Scientist: The surface this nanobody covers, on a DUF2750 domain-containing protein from Exiguobacterium, combines an aspartate-rich helical stretch with neighbouring strands and loops.

The target sequence is MFINKEQSAEQAELFLETVLETGAVYGLSKFEQSGWTNCPSNQEESDVLLFFSSKSAAKALQTKEWADYHLIRLDLDLFMDGWLPNMIDDGLYCGLDWGPELVGLELDPENVLADLEGSHDSGAS

The starting nanobody is EVQLVESGGGLVQTGDSLRLSCAASGSDISNYRMAWFRQAPGKQRELVARVNSKGDTHYADFAKVRFTISRDTAKQTVYLQMSSLRPEDTAVYYCAVFRRYSLYWGQGTQVTVSS

Predicted starting complex, target first:
Amino acid sequence: MFINKEQSAEQAELFLETVLETGAVYGLSKFEQSGWTNCPSNQEESDVLLFFSSKSAAKALQTKEWADYHLIRLDLDLFMDGWLPNMIDDGLYCGLDWGPELVGLELDPENVLADLEGSHDSGAS
Amino acid sequence: EVQLVESGGGLVQTGDSLRLSCAASGSDISNYRMAWFRQAPGKQRELVARVNSKGDTHYADFAKVRFTISRDTAKQTVYLQMSSLRPEDTAVYYCAVFRRYSLYWGQGTQVTVSS
Repeated sequence: MFINKEQSAEQAELFLETVLETGAVYGLSKFEQSGWTNCPSNQEESDVLLFFSSKSAAKALQTKEWADYHLIRLDLDLFMDGWLPNMIDDGLYCGLDWGPELVGLELDPENVLADLEGSHDSGAS
Repeated sequence: EVQLVESGGGLVQTGDSLRLSCAASGSDISNYRMAWFRQAPGKQRELVARVNSKGDTHYADFAKVRFTISRDTAKQTVYLQMSSLRPEDTAVYYCAVFRRYSLYWGQGTQVTVSS
């Protein structure tokens, strides 16, 4: 399956808008406190951690090898102040609202954090 | 797997100092990133301080002067030294440790600062 880069960028932007409005980020984790869903990066020797803007988006990946994973809700402040800085330190990437095909932009958490801190000002570039 | 237990909270007066401790068990936390968060009633949980595996620290603005995060790897313990406490510091304080795909929390310790 081919995903257009423009569609992937729009998907990431919609994620950011949604979580800023709702104050919540979702994901799947093998255990309640460990084993956050991840996959190998296509670009670098590292991993991509998966985050979702809604419960339904996260549940769509709750199949096959992830069928028994826990659905986890993060407050947006925890995502911004805990997860993203930790991922920056570890050189990990973000996959935002990827579908079950596991194809999408592999985003730098430093840029995601900056966008969340600044993207609230709609119209800014 | 890591288990965290906070201690050192309590009822204190404005201007007092407290040292919070977070004891880890189950795994060696030398390579983990560590943080303290706090949550006051009716507010969202907020970062107080964090330290990465290289020892680099970061503090929230309200904590920069008055609080110090540190760790003792030999004791598997992370600390938050709080000075010049104020009523607005009243909150449940949570220890957190991070590694790659994992975030572990303690149950929290209550700090109450009276005037």

Colleague: The structures and binding effects we discuss are all computed, not measured. Numbering runs sequentially along each chain, with no antibody scheme. Each variant is compared with the baseline, the best design so far.

Scientist: What happens with phenylalanine 98 to glutamine, in the binder's CDR3? The ring rests against the target's helical Gly82, Trp83 and Asn86.

Colleague: That variant ranks far lower, and no reliable binding arrangement emerges. A flexible polar amide probably cannot replace a flat nonpolar ring there.

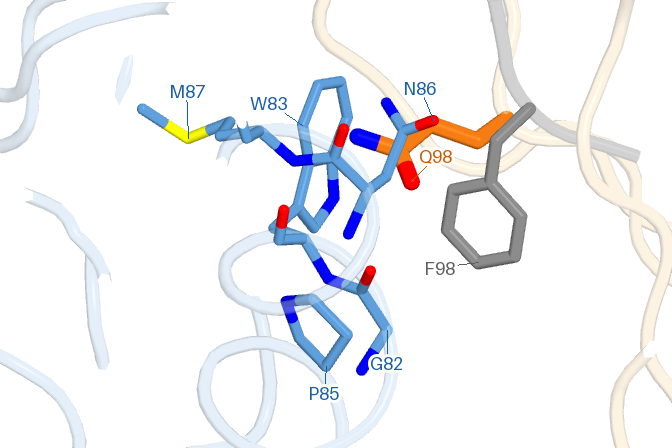
Phenylalanine 98 to glutamine, overlaid on the baseline pose, with the old side chain gray, the new one orange and target residues, including Gly82, Trp83 and Asn86, blue. Throughout, dashed lines are the polar contacts of just the one model drawn; some don't hold up in repeat predictions, and the text doesn't count them.

Scientist: And arginine 99 to proline with tyrosine 101 to phenylalanine, both in CDR3? Arg99 grazes target Asn86 and Asp90. Tyr101 pairs its backbone with target Gly35 and Trp36, lies against Asn38, Asp47 and Leu49, and hydrogen-bonds to Asp47.

Colleague: The pair comes out behind in the prediction, with its placement uncertain. Proline may distort the loop, but this variant cannot separate the two replacements.

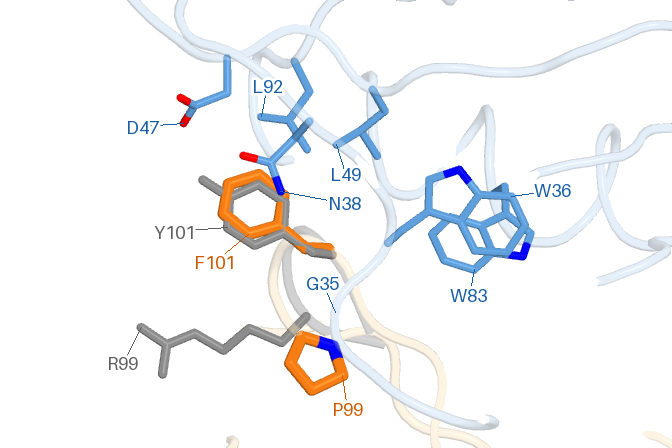
Arginine 99 to proline and tyrosine 101 to phenylalanine, with target Trp36, Asn38, Asp47 and Leu49.

Scientist: What about arginine 100 to isoleucine? This CDR3 arginine forms a salt bridge with target Asp47, touches Leu92 and hydrogen-bonds through its backbone to Asp90.

Colleague: Predicted affinity decreases. The new contacts are unclear, but isoleucine has no charge to offer Asp47, a plausible cost.

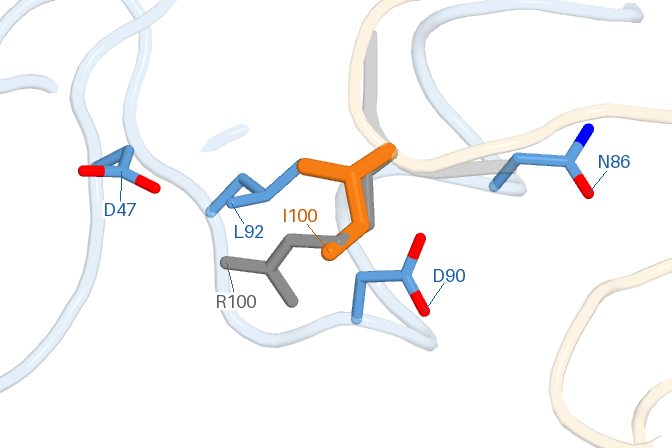
Arginine 100 to isoleucine, with target Asp47, Asp90 and Leu92.

Scientist: How does arginine 99 to threonine fare, given that arginine's faint contact with target Asn86 and Asp90?

Colleague: It ranks higher and becomes the baseline. Thr99 makes a backbone hydrogen bond to target Asn86. Among other shifts, binder Arg33 gains contact with that asparagine, and binder Gln44 with target Asp75. A shorter side chain may let the loop settle better.

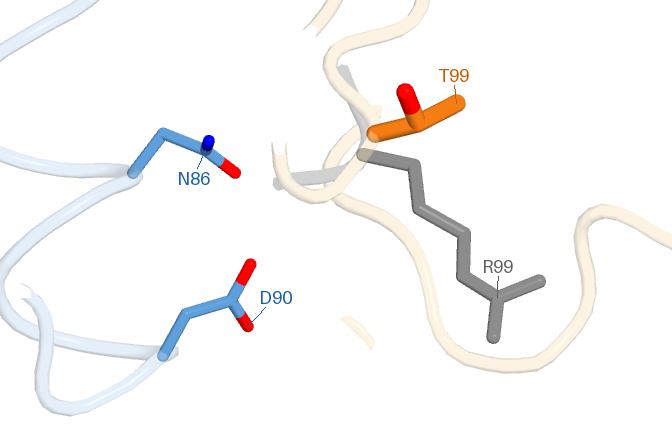
Arginine 99 to threonine, with target Asn86 and Asp90.

Scientist: In CDR1, what does arginine 33 to tyrosine do? Arg33 now lies against target Pro85 and Asn86, hydrogen-bonds to the Pro85 backbone and forms a salt bridge with Asp89.

Colleague: It is predicted to diminish binding greatly, leaving no dependable pose. Tyrosine may be too bulky here, or poorly shaped to reach Asp89.

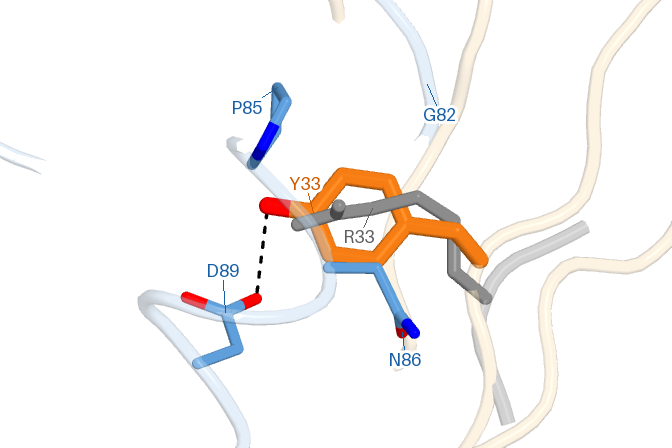
Arginine 33 to tyrosine, with target Pro85, Asn86 and Asp89.

Scientist: Suppose we combine phenylalanine 98 to lysine and serine 102 to aspartate? Phe98 covers target Gly82, Trp83 and Asn86, while CDR3's Ser102 touches target Ser34 and hydrogen-bonds to the Gly35 backbone.

Colleague: This variant ranks far lower and cannot be placed with confidence. Burying either new charge could be costly, though neither can be blamed individually.

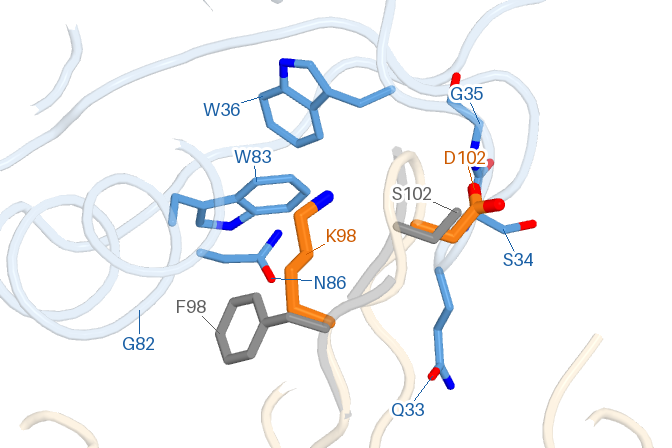
Phenylalanine 98 to lysine and serine 102 to aspartate, overlaid on the baseline pose, with target Ser34, Gly35, Trp83 and Asn86.

Scientist: And arginine 33 to histidine, where the arginine meets target Pro85, Asn86 and Asp89?

Colleague: Predicted affinity increases, so His33 joins Thr99 in the baseline. Histidine stays against Pro85 and Asn86 and hydrogen-bonds to Asp89 in place of the salt bridge. Its compact polar ring seems to fit where tyrosine's larger one does not.

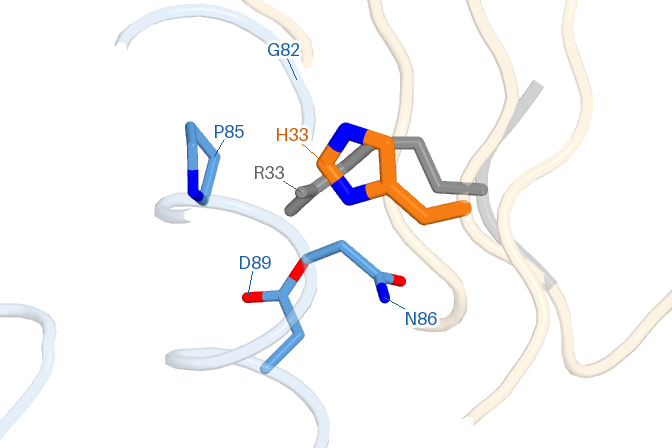
Arginine 33 to histidine, with target Pro85, Asn86 and Asp89.

Scientist: What of tyrosine 101 to arginine? The tyrosine contacts target Asn38, Asp47 and Leu49, with backbone bonds to Gly35 and Trp36.

Colleague: The variant is predicted to bind much more weakly. The backbone bonds and Asn38 contact survive, but Asp47 and Leu49 lose their partner. A positive charge near an aspartate apparently does not make up for the ring's fit.

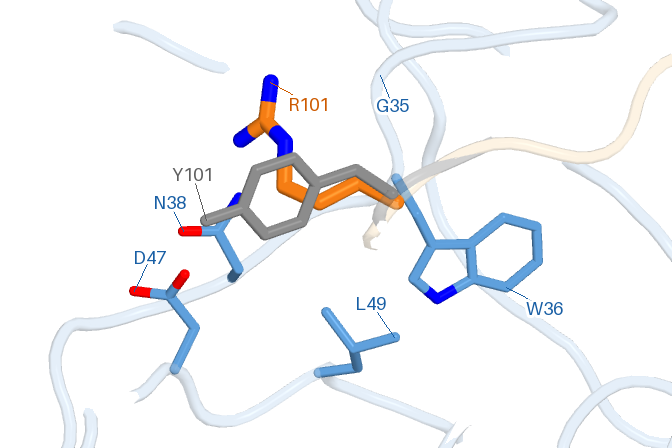
Tyrosine 101 to arginine, with target Asn38, Asp47 and Leu49.

Scientist: How about phenylalanine 98 to isoleucine, at the contact with target Gly82, Trp83 and Asn86?

Colleague: It comes out far behind in the prediction, without a trustworthy pose. That suggests nonpolar character is insufficient and the ring's shape matters.

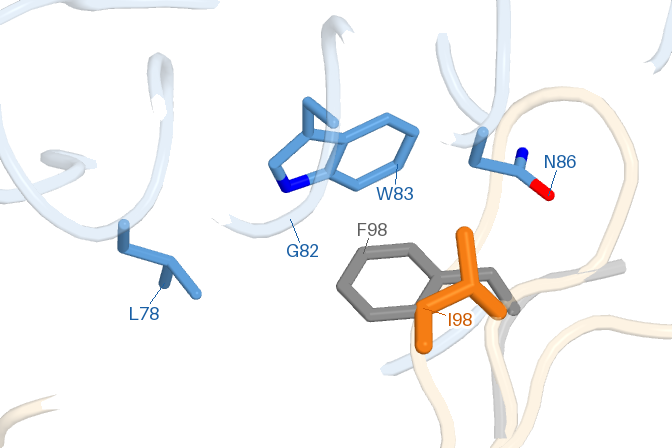
Phenylalanine 98 to isoleucine, overlaid on the baseline pose, with target Leu78, Gly82, Trp83 and Asn86.

Scientist: What follows from tyrosine 101 to alanine, where the ring meets target Asn38, Asp47 and Leu49?

Colleague: It ranks lower. The backbone still pairs with target Gly35 and Trp36, but the side-chain contacts vanish, as does binder Trp105's backbone bond to target Gln33. A methyl group is presumably too small to cover the patch.

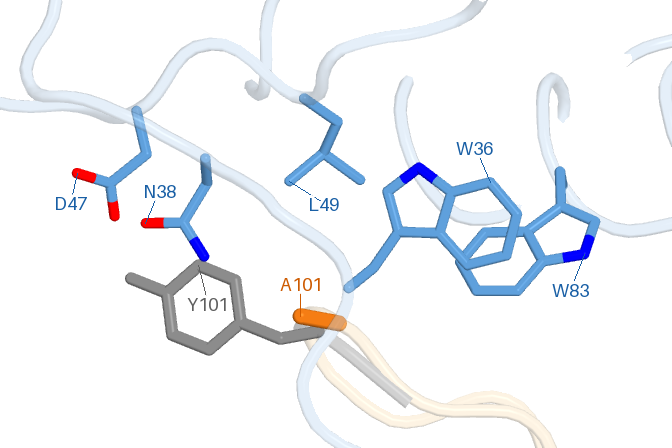
Tyrosine 101 to alanine, with target Trp36, Asn38, Asp47 and Leu49.

Scientist: And tyrosine 101 to lysine, starting from those same contacts?

Colleague: That is predicted to diminish binding. Lysine forms a salt bridge with target Asp47 and a hydrogen bond to Asn38, yet loses Leu49 and the backbone bond to Gly35. Binder Arg100 also loses a hydrogen bond to target Ser46. The new polar contacts seem not to repay these losses.

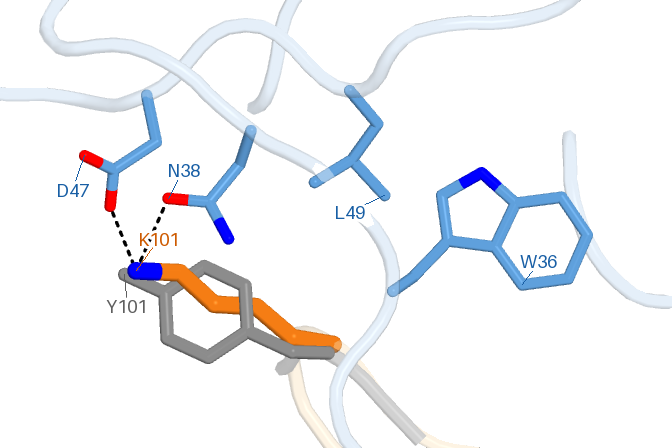
Tyrosine 101 to lysine, with target Trp36, Asn38, Asp47 and Leu49.

Scientist: What does arginine 100 to glycine do? In this baseline, Arg100 pairs with target Asp47, touches Leu92 and hydrogen-bonds to Ser46 and the Asp90 backbone.

Colleague: Predicted affinity decreases. Glycine only skims the surface, and binder Thr99 loses its bond to target Asn86. As with isoleucine, the missing charge and reach probably matter.

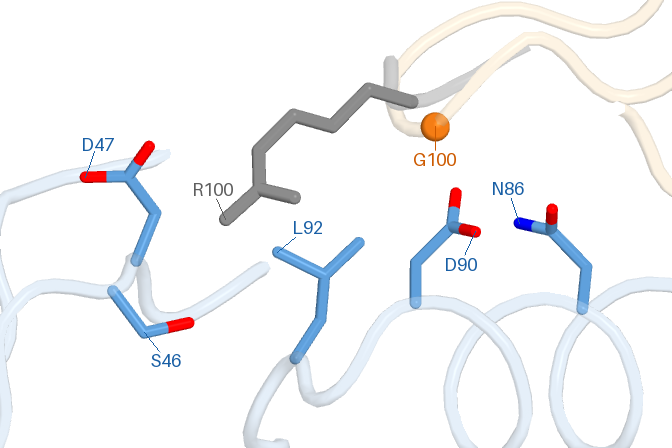
Arginine 100 to glycine, with target Ser46, Asp47, Asp90 and Leu92.

Scientist: And tyrosine 101 to glycine, at the patch formed by target Asn38, Asp47 and Leu49?

Colleague: It ranks far lower. Only its backbone bonds to target Gly35 and Trp36 remain, while binder Thr99 and Arg100 lose their respective bonds to target Asn86 and Ser46. Added flexibility may compound the ring's absence.

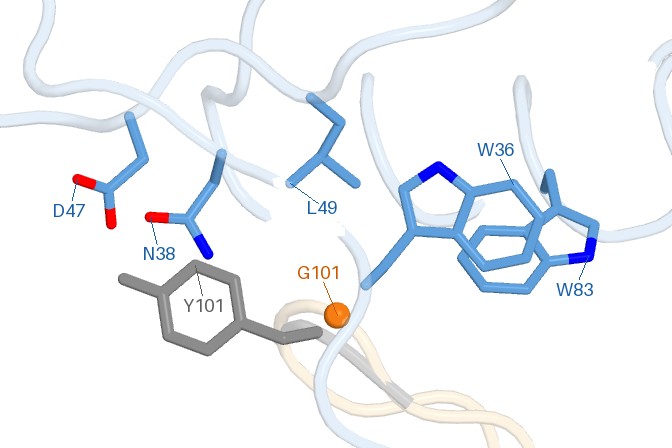
Tyrosine 101 to glycine, with target Trp36, Asn38, Asp47 and Leu49.

Scientist: Consider arginine 100 to glutamate with tyrosine 104 to glutamate. Arg100 engages target Ser46, Asp47, Asp90 and Leu92, and CDR3's Tyr104 rests on target Gln33 and Ser34.

Colleague: Predicted affinity decreases sharply, and the binder's position becomes uncertain. Target aspartates could repel Glu100, though losing the binder's Tyr104 ring may also contribute.

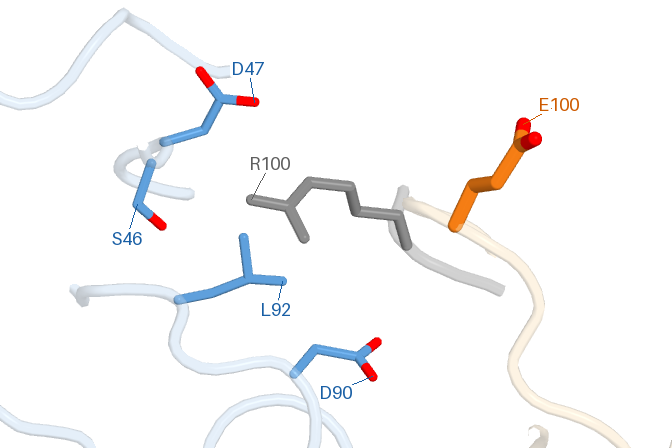
Arginine 100 to glutamate, with target Ser46, Asp47, Asp90 and Leu92.

Scientist: How does phenylalanine 98 to glutamine fare on this baseline, where the ring still meets target Gly82, Trp83 and Asn86?

Colleague: Again it ranks far lower, with no convincing arrangement. The binder's His33 and Thr99 apparently do not relieve the need for that ring.

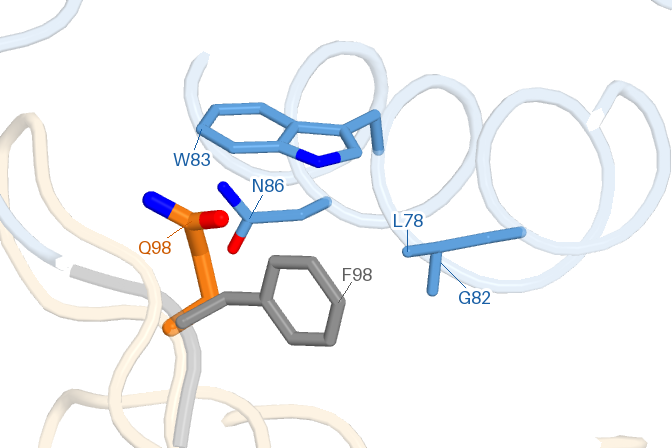
Phenylalanine 98 to glutamine, overlaid on the baseline pose, with target Leu78, Gly82, Trp83 and Asn86.

Scientist: What about tyrosine 101 to phenylalanine alone? The tyrosine lies against target Asn38, Asp47 and Leu49 and hydrogen-bonds to Asp47.

Colleague: It is predicted to bind more tightly, and Phe101 enters the baseline. The ring contacts and backbone pairing persist without the hydroxyl's bond, which perhaps never repays the cost of shedding water. This also casts suspicion on proline in the earlier pair, although the baseline differs.

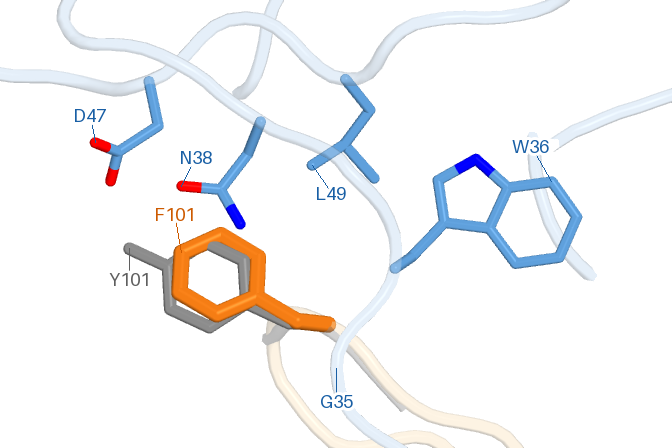
Tyrosine 101 to phenylalanine, with target Asn38, Asp47 and Leu49.

Scientist: And tyrosine 104 to serine, where the ring leans on target Gln33 and Ser34?

Colleague: That comes out far behind in the prediction. Serine merely brushes Gln33, suggesting that this target loop needs a larger side chain against it.

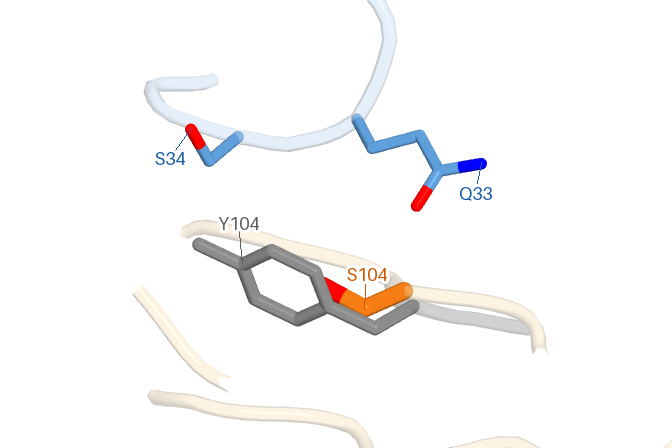
Tyrosine 104 to serine, with target Gln33 and Ser34.

Scientist: What happens with asparagine 31 to aspartate plus threonine 99 to aspartate? Asn31, in CDR1, has no persistent target contact, and Thr99 now just grazes target Asp90.

Colleague: Together they are predicted to boost binding, and both are kept. Neither aspartate contacts the target consistently. In the binder's framework, Phe37 gains contact with target Asp81, Gln44 with target Asp75, and Arg50 hydrogen-bonds to target Asn86. Meanwhile binder Phe98, Leu103 and Tyr104 lose touch with target Gly82, Leu78 and Gln33, respectively. The binder may shift a little, but these contacts do not clearly explain the gain, and neither replacement can take sole credit.

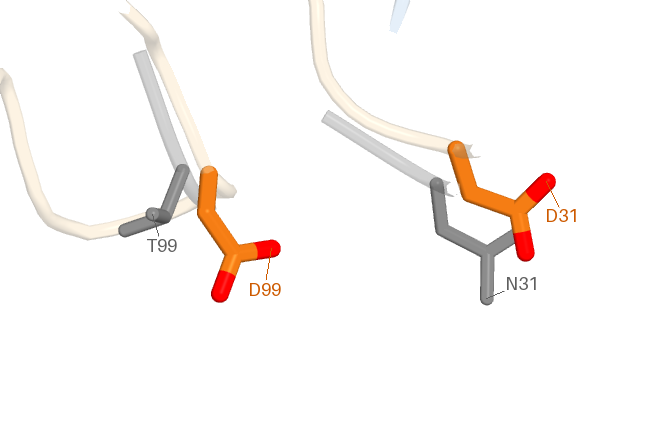
Asparagine 31 to aspartate and threonine 99 to aspartate, with no target residue near enough to draw.

Scientist: And phenylalanine 98 to isoleucine on this baseline, with the ring against target Trp83 and Asn86?

Colleague: It is predicted to bind much more weakly. Isoleucine touches target Gly82 and Asn86 but misses Trp83. Binder Leu103 regains target Leu78, but binder Gln44 loses target Asp75, and binder Arg50 loses its bonds to target Asn86 and Asp89. Aromatic contact with Trp83 may help seat the wider interface.

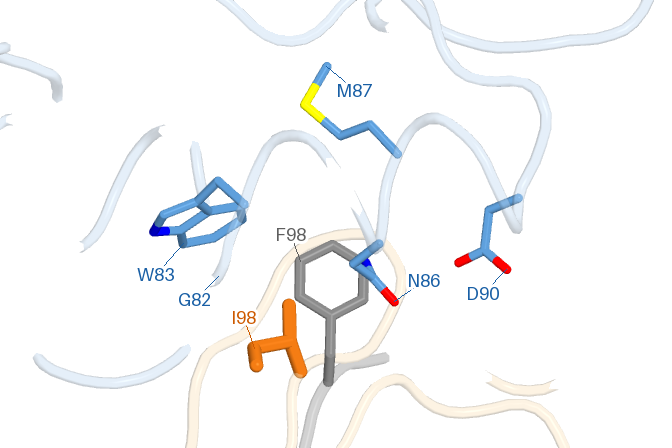
Phenylalanine 98 to isoleucine, with target Gly82, Trp83 and Asn86.

Scientist: Which design is best overall?

Colleague: The one carrying asparagine 31 to aspartate, arginine 33 to histidine, arginine 99 to aspartate and tyrosine 101 to phenylalanine. It ranks far higher than the start, with a confidently predicted interface.

Its sequence is EVQLVESGGGLVQTGDSLRLSCAASGSDISDYHMAWFRQAPGKQRELVARVNSKGDTHYADFAKVRFTISRDTAKQTVYLQMSSLRPEDTAVYYCAVFDRFSLYWGQGTQVTVSS

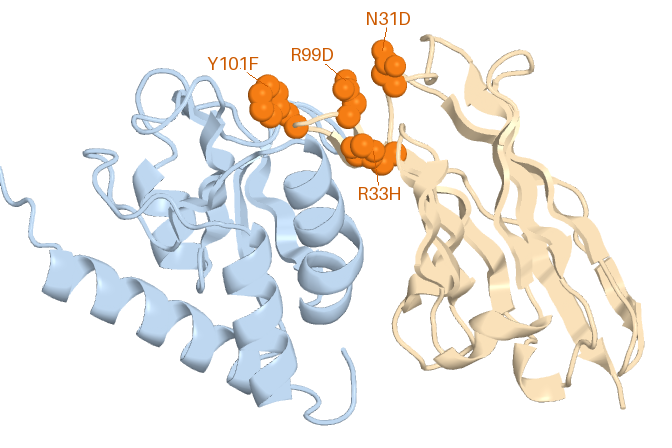
The final complex, with the target pale blue, the binder pale orange and side chains that differ from the start as orange spheres.

Scientist: So what does this target want from a binder?

Colleague: The predictions favor a CDR3 with aromatic rings in the right places: Phe98 against target Trp83 and Asn86, Phe101 across target Asn38, Asp47 and Leu49, and Tyr104 beside target Ser34. Binder Arg100 supplies the positive partner for target Asp47, while backbone hydrogen bonds join the binder to target Gln33, Gly35 and Trp36.

Along the target's helical stretch, they favor a compact polar histidine at binder position 33, accompanied by framework contacts from Phe37, Leu47, Arg50 and Trp105, which no variant tests. Aspartates are accommodated together at binder positions 31 and 99, away from steady contact. The predictions argue against tyrosine at binder position 33, against giving up Arg100, and against trading the rings at 98, 101 or 104 for small, aliphatic or charged side chains.